# Reshaping an antibody Fv against a bacterial ABM domain protein

Target, a bacterial ABM domain-containing protein: MVGGLKVILVKAGHEQEFERLFGELRETMREREPGCLLYALLRSQTNSRSYIVQEQYRDQASLDAHETSEHGKIYFPKIRAVLESITVEYFDVVIS

Starting Fv, heavy and light variable domains: VH: EVQLVESGGGLVQPGGSLRLSCAASEIILGRWEMRWVRQAPGKGLEWVSDIDGDGKTNYADSVKGRFSISRDNSKNTMYLQMSDLRAEDTAVYYCARAQPWYGDAMDVWGQGTTVTVSS VL: DIQMTQSPASLSASVGDRVTISCQASQDIDKHLNWYQHKPGRAPKLLIFDAYLLHTGVPSRFSGSGSGTHFTLTISSLQPEDIATYYCLQIRSTPLTFGGGTKVEIK

Folding the sequences together gives this model.
Amino acid sequence: MVGGLKVILVKAGHEQEFERLFGELRETMREREPGCLLYALLRSQTNSRSYIVQEQYRDQASLDAHETSEHGKIYFPKIRAVLESITVEYFDVVIS
Amino acid sequence: EVQLVESGGGLVQPGGSLRLSCAASEIILGRWEMRWVRQAPGKGLEWVSDIDGDGKTNYADSVKGRFSISRDNSKNTMYLQMSDLRAEDTAVYYCARAQPWYGDAMDVWGQGTTVTVSS
Amino acid sequence: DIQMTQSPASLSASVGDRVTISCQASQDIDKHLNWYQHKPGRAPKLLIFDAYLLHTGVPSRFSGSGSGTHFTLTISSLQPEDIATYYCLQIRSTPLTFGGGTKVEIK
Repeated sequence: MVGGLKVILVKAGHEQEFERLFGELRETMREREPGCLLYALLRSQTNSRSYIVQEQYRDQASLDAHETSEHGKIYFPKIRAVLESITVEYFDVVIS
Repeated sequence: EVQLVESGGGLVQPGGSLRLSCAASEIILGRWEMRWVRQAPGKGLEWVSDIDGDGKTNYADSVKGRFSISRDNSKNTMYLQMSDLRAEDTAVYYCARAQPWYGDAMDVWGQGTTVTVSS
Repeated sequence: DIQMTQSPASLSASVGDRVTISCQASQDIDKHLNWYQHKPGRAPKLLIFDAYLLHTGVPSRFSGSGSGTHFTLTISSLQPEDIATYYCLQIRSTPLTFGGGTKVEIK
């Protein structure tokens, strides 16, 4: 089981566009990624441009499928275009 | 963490052949776009070849017709078959993974393997 | 083929200086430009993707800007560990092409 965290800062004025694009990606993932166990977008309560994506995948193959997916090729560039910054880290699940 | 380890470098005479390997851990190599990049002594970085998840290949003009990129998914390994080697092919060869979330930038690199082509 | 012209070829600066490296593409590459750091005896390291997005773990003193044909990498306050050769790479189309590199040294 693999965990993931994205920390995102959205360009000023693009928050609604980001949330729309993320929502479309997330709905597509529900249909096409059975190995994705968690994919949640959280908005900071103190900075409306700051977000976290919480991720969990069944195994490494499921993470690889997400990262190289055909729908990712459509959505990842669109999402990146509205970001000021992004950091991504993956984790072994130690206790769950 | 994702790791790439190159092997198969060495000393070879001009006109000779050599096969480089890039073994991957903690990814399914065959899903990713993978690339070979080299650096000749005293020179900059040069893209050599890549292979994508569908098996589509590309080559630099300087190696086209002499080098062949391939992979064996059962061994989680990518290869660069080099033939008709020339002095200008002397370099450190790196394998790297392109990351689609990072716009296909190469976020993971091996430490490199050295090829020396010398009479 | 897209040619990448990188300047300067080398520079010398003091610790704490602002350093700017430029990269010029022969054709419009939009934002499909990476920056890499390369130290002798080590693998290259990704710094910047999509011209301006900082890769995970890269210090915030590094930044990238530009689109189209003209791009810059800036180190806002040069540190001793930043001694390296820096390369831009266009990934708009094959053949992928690196700039010639910029060797950064401390005075």

On the target, the site spans a helical stretch from Q60 to T68, a helical patch around F76 and R80, and a strand carrying I86 and V88. The heavy chain's CDR-H1 lies along the first stretch, while W101 of CDR-H3 rests against target K6, F76, I79 and I86. The light chain's CDR-L2 reaches target K11, R80 and the strand.

All structures and outcomes here come from computational prediction, and real binding may differ. Residues are numbered sequentially along each chain, not by an antibody scheme. Each step is compared with the working design, the best up to that point.

## Step 1: light L to F at position 54

Substituting L to F at light position 54, in CDR-L2, is predicted to be beneficial. The leucine only grazes target I86, whereas the phenylalanine lies against S85 and forms a backbone-to-backbone hydrogen bond with I86. Heavy W101 also gains target L25 and V88, although light T56 loses its bond to V88. The ring may help seat the loop along the strand. F54 joins the working design.

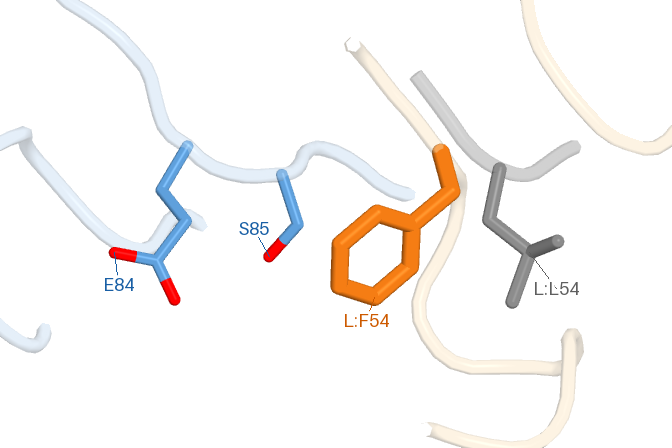
Light L to F at position 54 beside target E84 and S85, with the old side chain gray, the new one orange and target residues blue. Dashes in these pictures mark polar contacts in a single prediction; the description keeps to bonds found in a majority of the models.

## Step 2: light F to I at position 54 and T to I at position 56

With F to I at light position 54 and T to I at light position 56, the modelled interaction gets weaker. I54 gives up target S85 and the backbone bond to I86. T56 hydrogen-bonds to target T87, but I56 has no hydroxyl and contacts E89 instead. Either change could loosen the hold on the strand, and neither is kept.

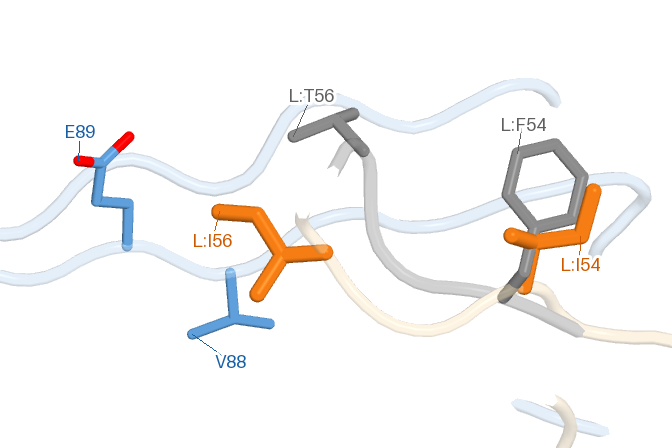
Light F to I at position 54 and T to I at position 56 near target V88 and E89, with the old binder overlaid on the new pose.

## Step 3: heavy Y to F at position 102 and light L to F at position 53

The modelled interface deteriorates sharply with Y to F at heavy position 102 and L to F at light position 53. In CDR-H3, F102 still meets target V88 but loses I86 and, lacking a hydroxyl, the bond to V88's backbone. Light F53 keeps target L83, E84 and S85 but loses R80. The pair is discarded, with each one's share unresolved.

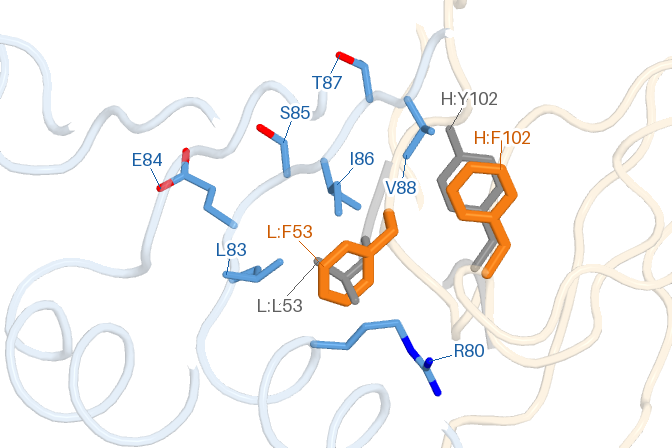
Heavy Y to F at position 102 and light L to F at position 53, with target R80 and L83 through V88.

## Step 4: heavy Y to G at position 102 and light F to Y at position 54

Combining Y to G at heavy position 102 with F to Y at light position 54 is predicted to be severely damaging. Glycine has no side chain to cover target I86 and V88, and light Y54 merely skims I86 and T87. Both chains lose purchase on the strand, so neither substitution can be blamed alone. Both are dropped.

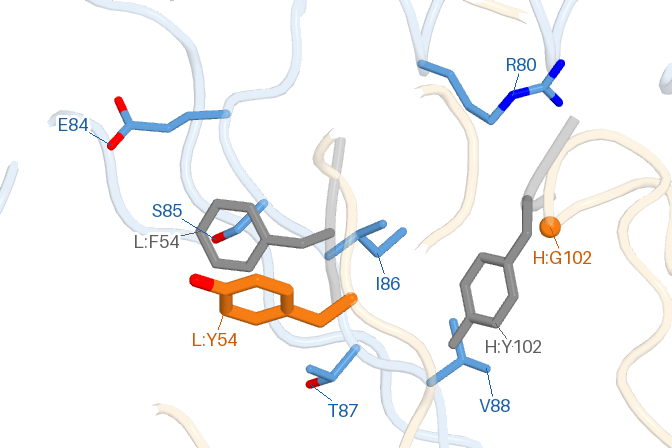
Heavy Y to G at position 102 and light F to Y at position 54, with target R80 and E84 through V88.

## Step 5: light F to D at position 54

On its own, F to D at light position 54 makes the modelled interaction much weaker. The contact with target S85 and the backbone bond to I86 disappear, and heavy W101 loses L25 and V88. A short carboxylate probably cannot replace the ring's nonpolar surface, especially near acidic target E84. F54 stays.

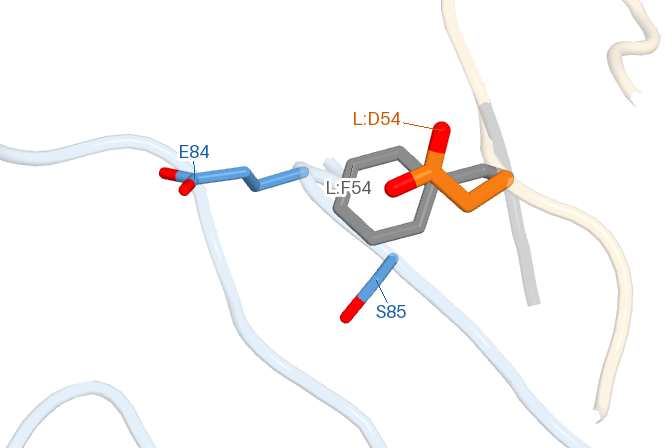
Light F to D at position 54 beside target E84 and S85.

## Step 6: light T to Q at position 56

Changing T to Q at light position 56 is predicted to be deleterious. Glutamine still touches target T87 but loses the threonine's hydrogen bonds to it. Although polar, it seems too long and flexible to reproduce that close geometry. T56 remains.

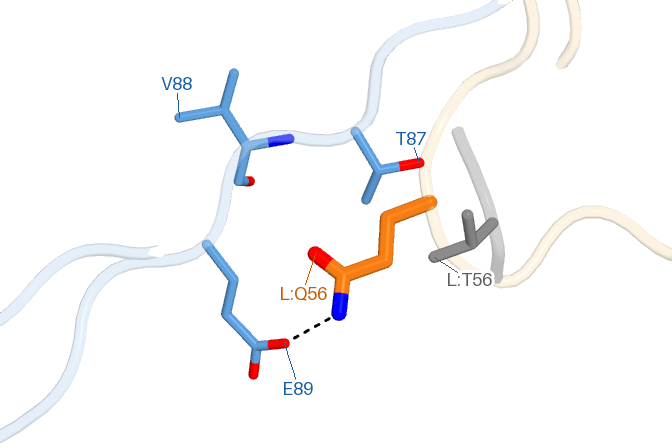
Light T to Q at position 56 near target T87, V88 and E89, with the old binder overlaid on the new pose.

## Step 7: heavy Q to K at position 99

The substitution Q to K at heavy position 99, in CDR-H3, is predicted to be neutral. A hydrogen bond to target E67 becomes a salt bridge, while heavy W101 loses V88 and heavy Y102 its bond to that residue's backbone. These changes may cancel, and an exposed salt bridge often adds little because water competes for both charges. Q99 is retained.

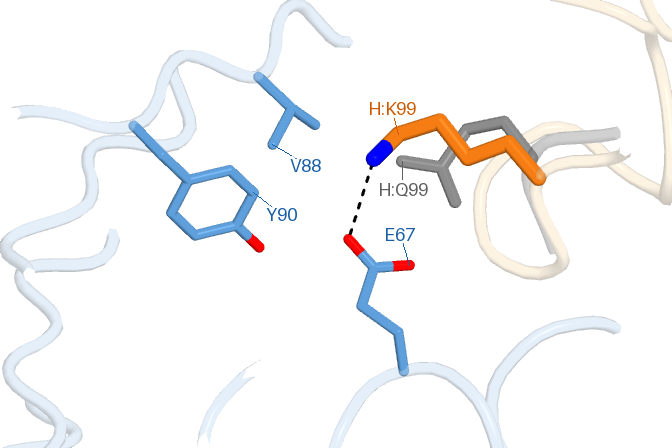
Heavy Q to K at position 99, with target E67, V88 and Y90.

## Step 8: heavy R to F at position 31

With R to F at heavy position 31, in CDR-H1, the modelled interface improves. Arginine lies against target D64 and A65 without forming a salt bridge. Phenylalanine keeps these neighbours and adds A61, and its flat ring plausibly suits the helix's small alanines. The gain comes despite light F54 losing target S85 and light T56 losing a bond to T87. F31 is carried forward.

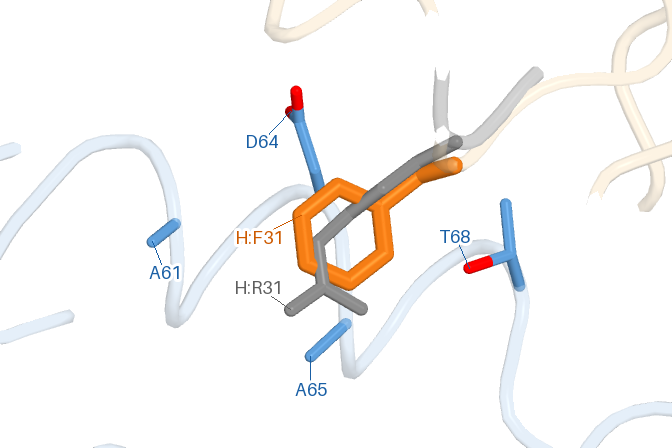
Heavy R to F at position 31 beside target A61, D64, A65 and T68.

## Step 9: heavy Q to N at position 99

The modelled interaction weakens with Q to N at heavy position 99. Asparagine offers the same amide one carbon shorter, and the hydrogen bond to target E67 is lost. Heavy W101 also loses its bond to E67 and its contact with I79. Since the longer lysine is tolerated, reach appears to matter more than charge. Q99 stays.

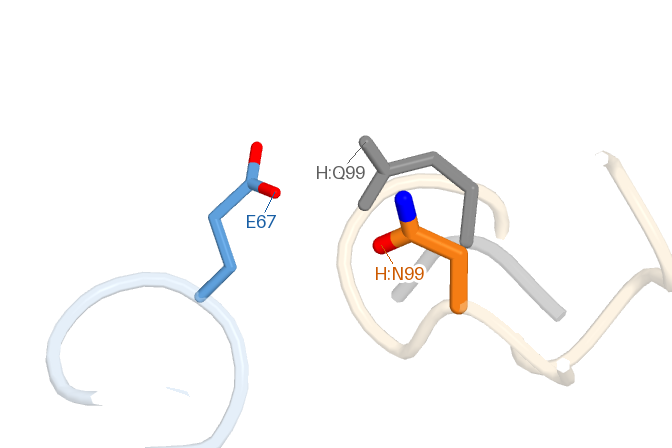
Heavy Q to N at position 99 beside target E67.

## Step 10: light D to R at position 50

Replacing D to R at light position 50, in CDR-L2, is predicted to be highly deleterious. The aspartate forms a salt bridge with target R80, and arginine would set a bulky positive group against another. Repulsion is a likely cause, though the variant has no reliable placement from which to read contacts. D50 is kept.

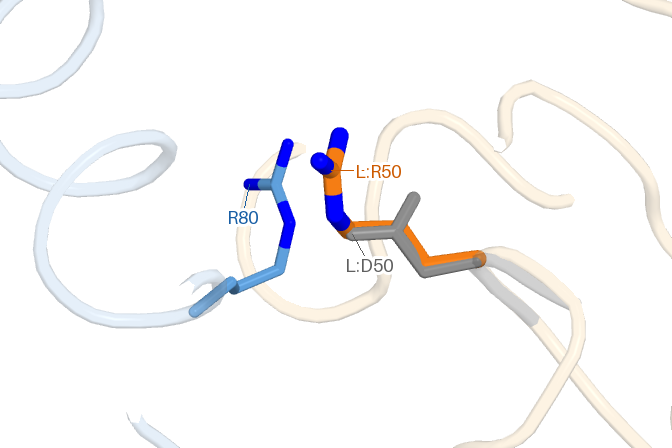
Light D to R at position 50 beside target R80, with the variant overlaid on the earlier design's pose.

## Step 11: heavy I to T at position 28

At heavy position 28, in CDR-H1, I to T is predicted to be damaging. Threonine keeps the backbone bond to target D64 and adds a side-chain bond, but gives up isoleucine's contact with Q60 and A61. Nonpolar coverage of this helix seems worth more than the extra bond. I28 remains.

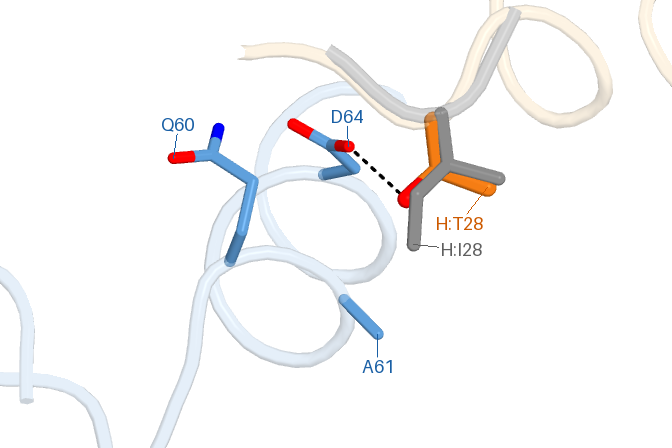
Heavy I to T at position 28 beside target Q60, A61 and D64.

## Step 12: light Y to F at position 52 and L to T at position 53

Together, Y to F at light position 52 and L to T at light position 53 are predicted to be tolerated, with little change either way. F52 still rests on target K11 but loses the hydrogen bonds to K11 and L83, and T53 withdraws from R80 and the strand. Light T56 regains bonds to target T87 and heavy W101 regains V88, which may compensate. The working design is unchanged.

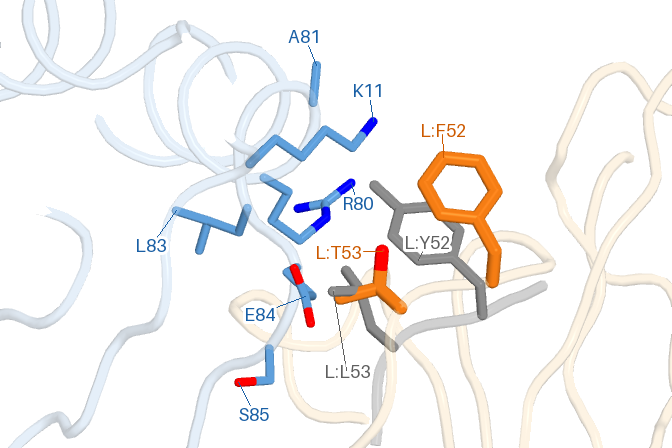
Light Y to F at position 52 and L to T at position 53, with target K11, R80, A81 and L83 through S85.

## Step 13: heavy F to L at position 31 and G to K at position 103

The modelled interaction gets far weaker with F to L at heavy position 31 and G to K at heavy position 103. No dependable pose emerges, so contacts cannot explain the result. Leucine removes the ring from target A61, D64 and A65, while lysine may crowd CDR-H3 or repel nearby target R80. Neither is adopted.

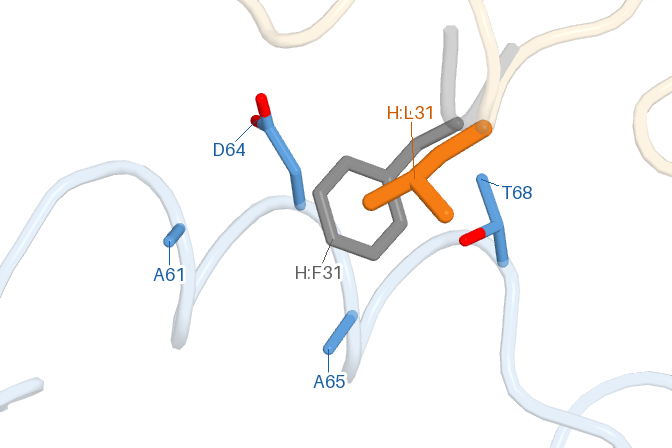
Heavy F to L at position 31 beside target A61, D64, A65 and T68.

## Step 14: heavy Y to T at position 102

Substituting Y to T at heavy position 102 causes the modelled interface to deteriorate. Threonine no longer meets target V88 and only brushes R80, while heavy W101 loses I79 and light F49 loses I86. A hydroxyl on so short a side chain apparently cannot stand in for tyrosine. Y102 stays.

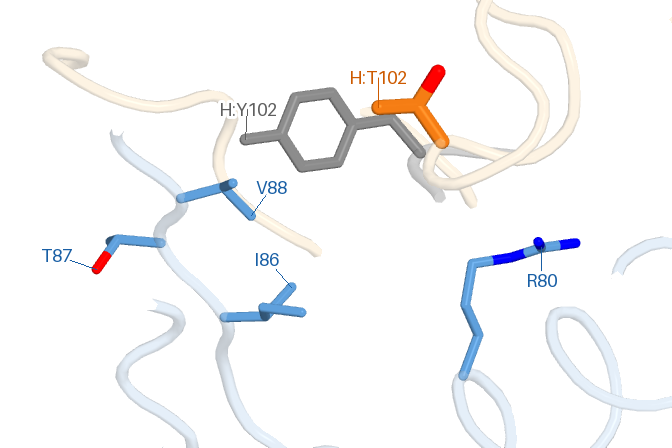
Heavy Y to T at position 102, with target R80, I86, T87 and V88.

## Step 15: heavy Y to W at position 102

Y to W at heavy position 102 is predicted to be deleterious. Tryptophan preserves the contact with target V88, but heavy W101 loses E67 and I79, and light F49 loses I86. With both smaller and larger replacements faring worse, tyrosine's particular shape may support its neighbours. It is retained.

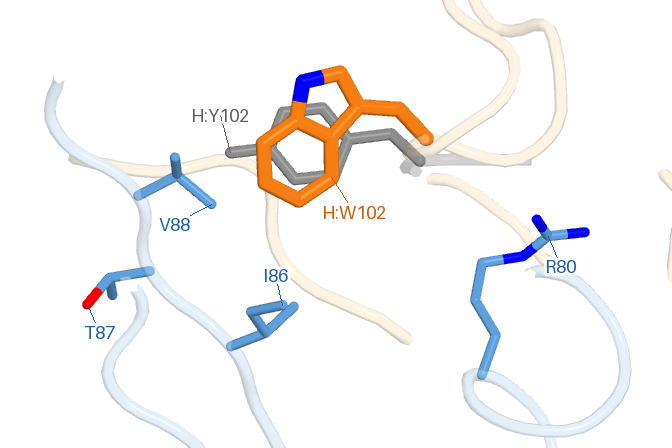
Heavy Y to W at position 102, with target R80, I86, T87 and V88.

## Step 16: light D to E at position 50

With D to E at light position 50, the modelled interaction gets weaker. The charge is conserved, yet the salt bridge to target R80 is lost, as is light F49's contact with that arginine. The extra carbon probably misplaces the carboxylate. D50 remains.

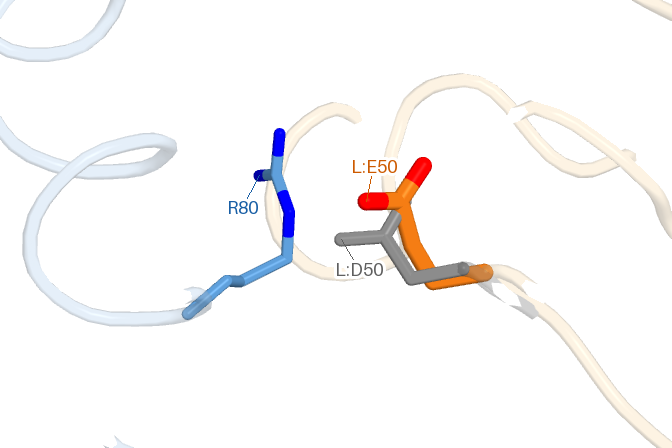
Light D to E at position 50 beside target R80.

## Step 17: heavy W to Y at position 32 and T to L at position 57

Pairing W to Y at heavy position 32 with T to L at heavy position 57 is predicted to be advantageous. In CDR-H1, Y32 keeps tryptophan's contacts with target D64, E67 and T68, and hydrogen-bonds to E67 as well as D64. Heavy P100 and W101 settle against E67, and W101's hydrogen bond shifts from E67 to H66. Position 57, in CDR-H2, makes no lasting target contact before or after. Tyrosine's hydroxyl offers a plausible explanation, but neither substitution is tested alone. Both enter the working design.

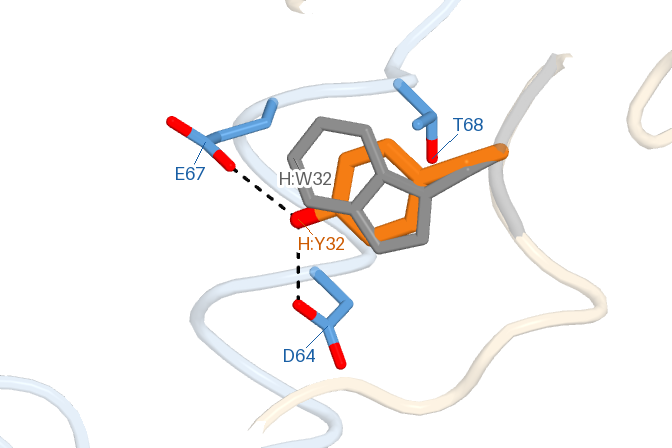
Heavy W to Y at position 32 beside target D64, E67 and T68.

## Step 18: light K to Y at position 31

The modelled interface deteriorates with K to Y at light position 31, in CDR-L1. The lysine sits near target K11, a like charge, and tyrosine removes that pairing but hardly reaches P77. Heavy I28 loses target Q60 and heavy P100 loses F76. The local contacts do not explain the decline, and K31 is kept.

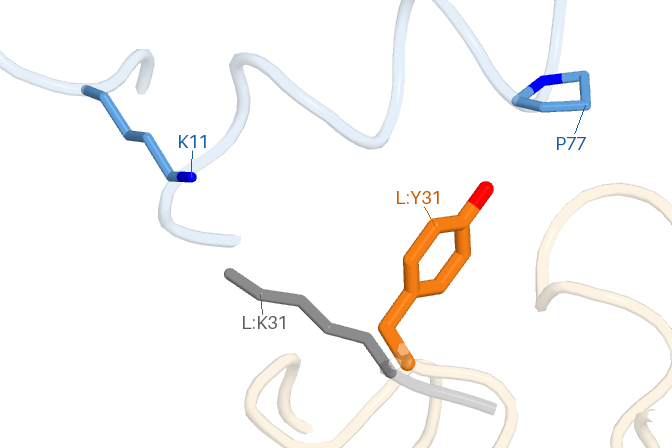
Light K to Y at position 31, with target K11 and P77.

## The final design

The best design overall comes from step 17. It carries L to F at light position 54 and, in the heavy chain, R to F at position 31, W to Y at position 32 and T to L at position 57. Its modelled interaction is much stronger than the starting Fv's, and its interface is predicted with confidence.

Final Fv: VH: EVQLVESGGGLVQPGGSLRLSCAASEIILGFYEMRWVRQAPGKGLEWVSDIDGDGKLNYADSVKGRFSISRDNSKNTMYLQMSDLRAEDTAVYYCARAQPWYGDAMDVWGQGTTVTVSS VL: DIQMTQSPASLSASVGDRVTISCQASQDIDKHLNWYQHKPGRAPKLLIFDAYLFHTGVPSRFSGSGSGTHFTLTISSLQPEDIATYYCLQIRSTPLTFGGGTKVEIK

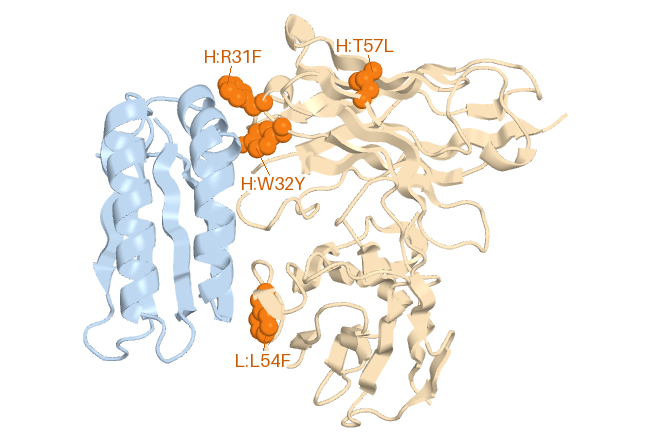
The whole final complex, with the target pale blue, the binder pale orange and side chains that differ from the start as orange spheres.

## What this target wants from a binder

Along the target's Q60 to T68 stretch, the predictions favor nonpolar coverage from heavy I28 and F31, with hydrogen-bond donors that reach D64 and E67. Heavy Y32 serves here, though its benefit is seen only alongside L57, and heavy position 99 suits glutamine or lysine.

At the centre, heavy W101, never varied, lies among target L25, F76, I79, I86 and V88, with tyrosine preferred beside it at position 102. Target R80 is best met by aspartate at light position 50. Toward the strand, the predictions favor light T56 and F54, although F54's direct contacts do not persist in the final model. Light positions 52 and 53 tolerate phenylalanine and threonine as a pair.

The predictions argue against reversing or lengthening the charged side chain facing R80, placing an acid at light position 54, shortening heavy Q99 or resizing heavy Y102. They also caution against trading nonpolar contact for a hydrogen bond at heavy position 28, or assuming that removing a like charge, as at light position 31, must help.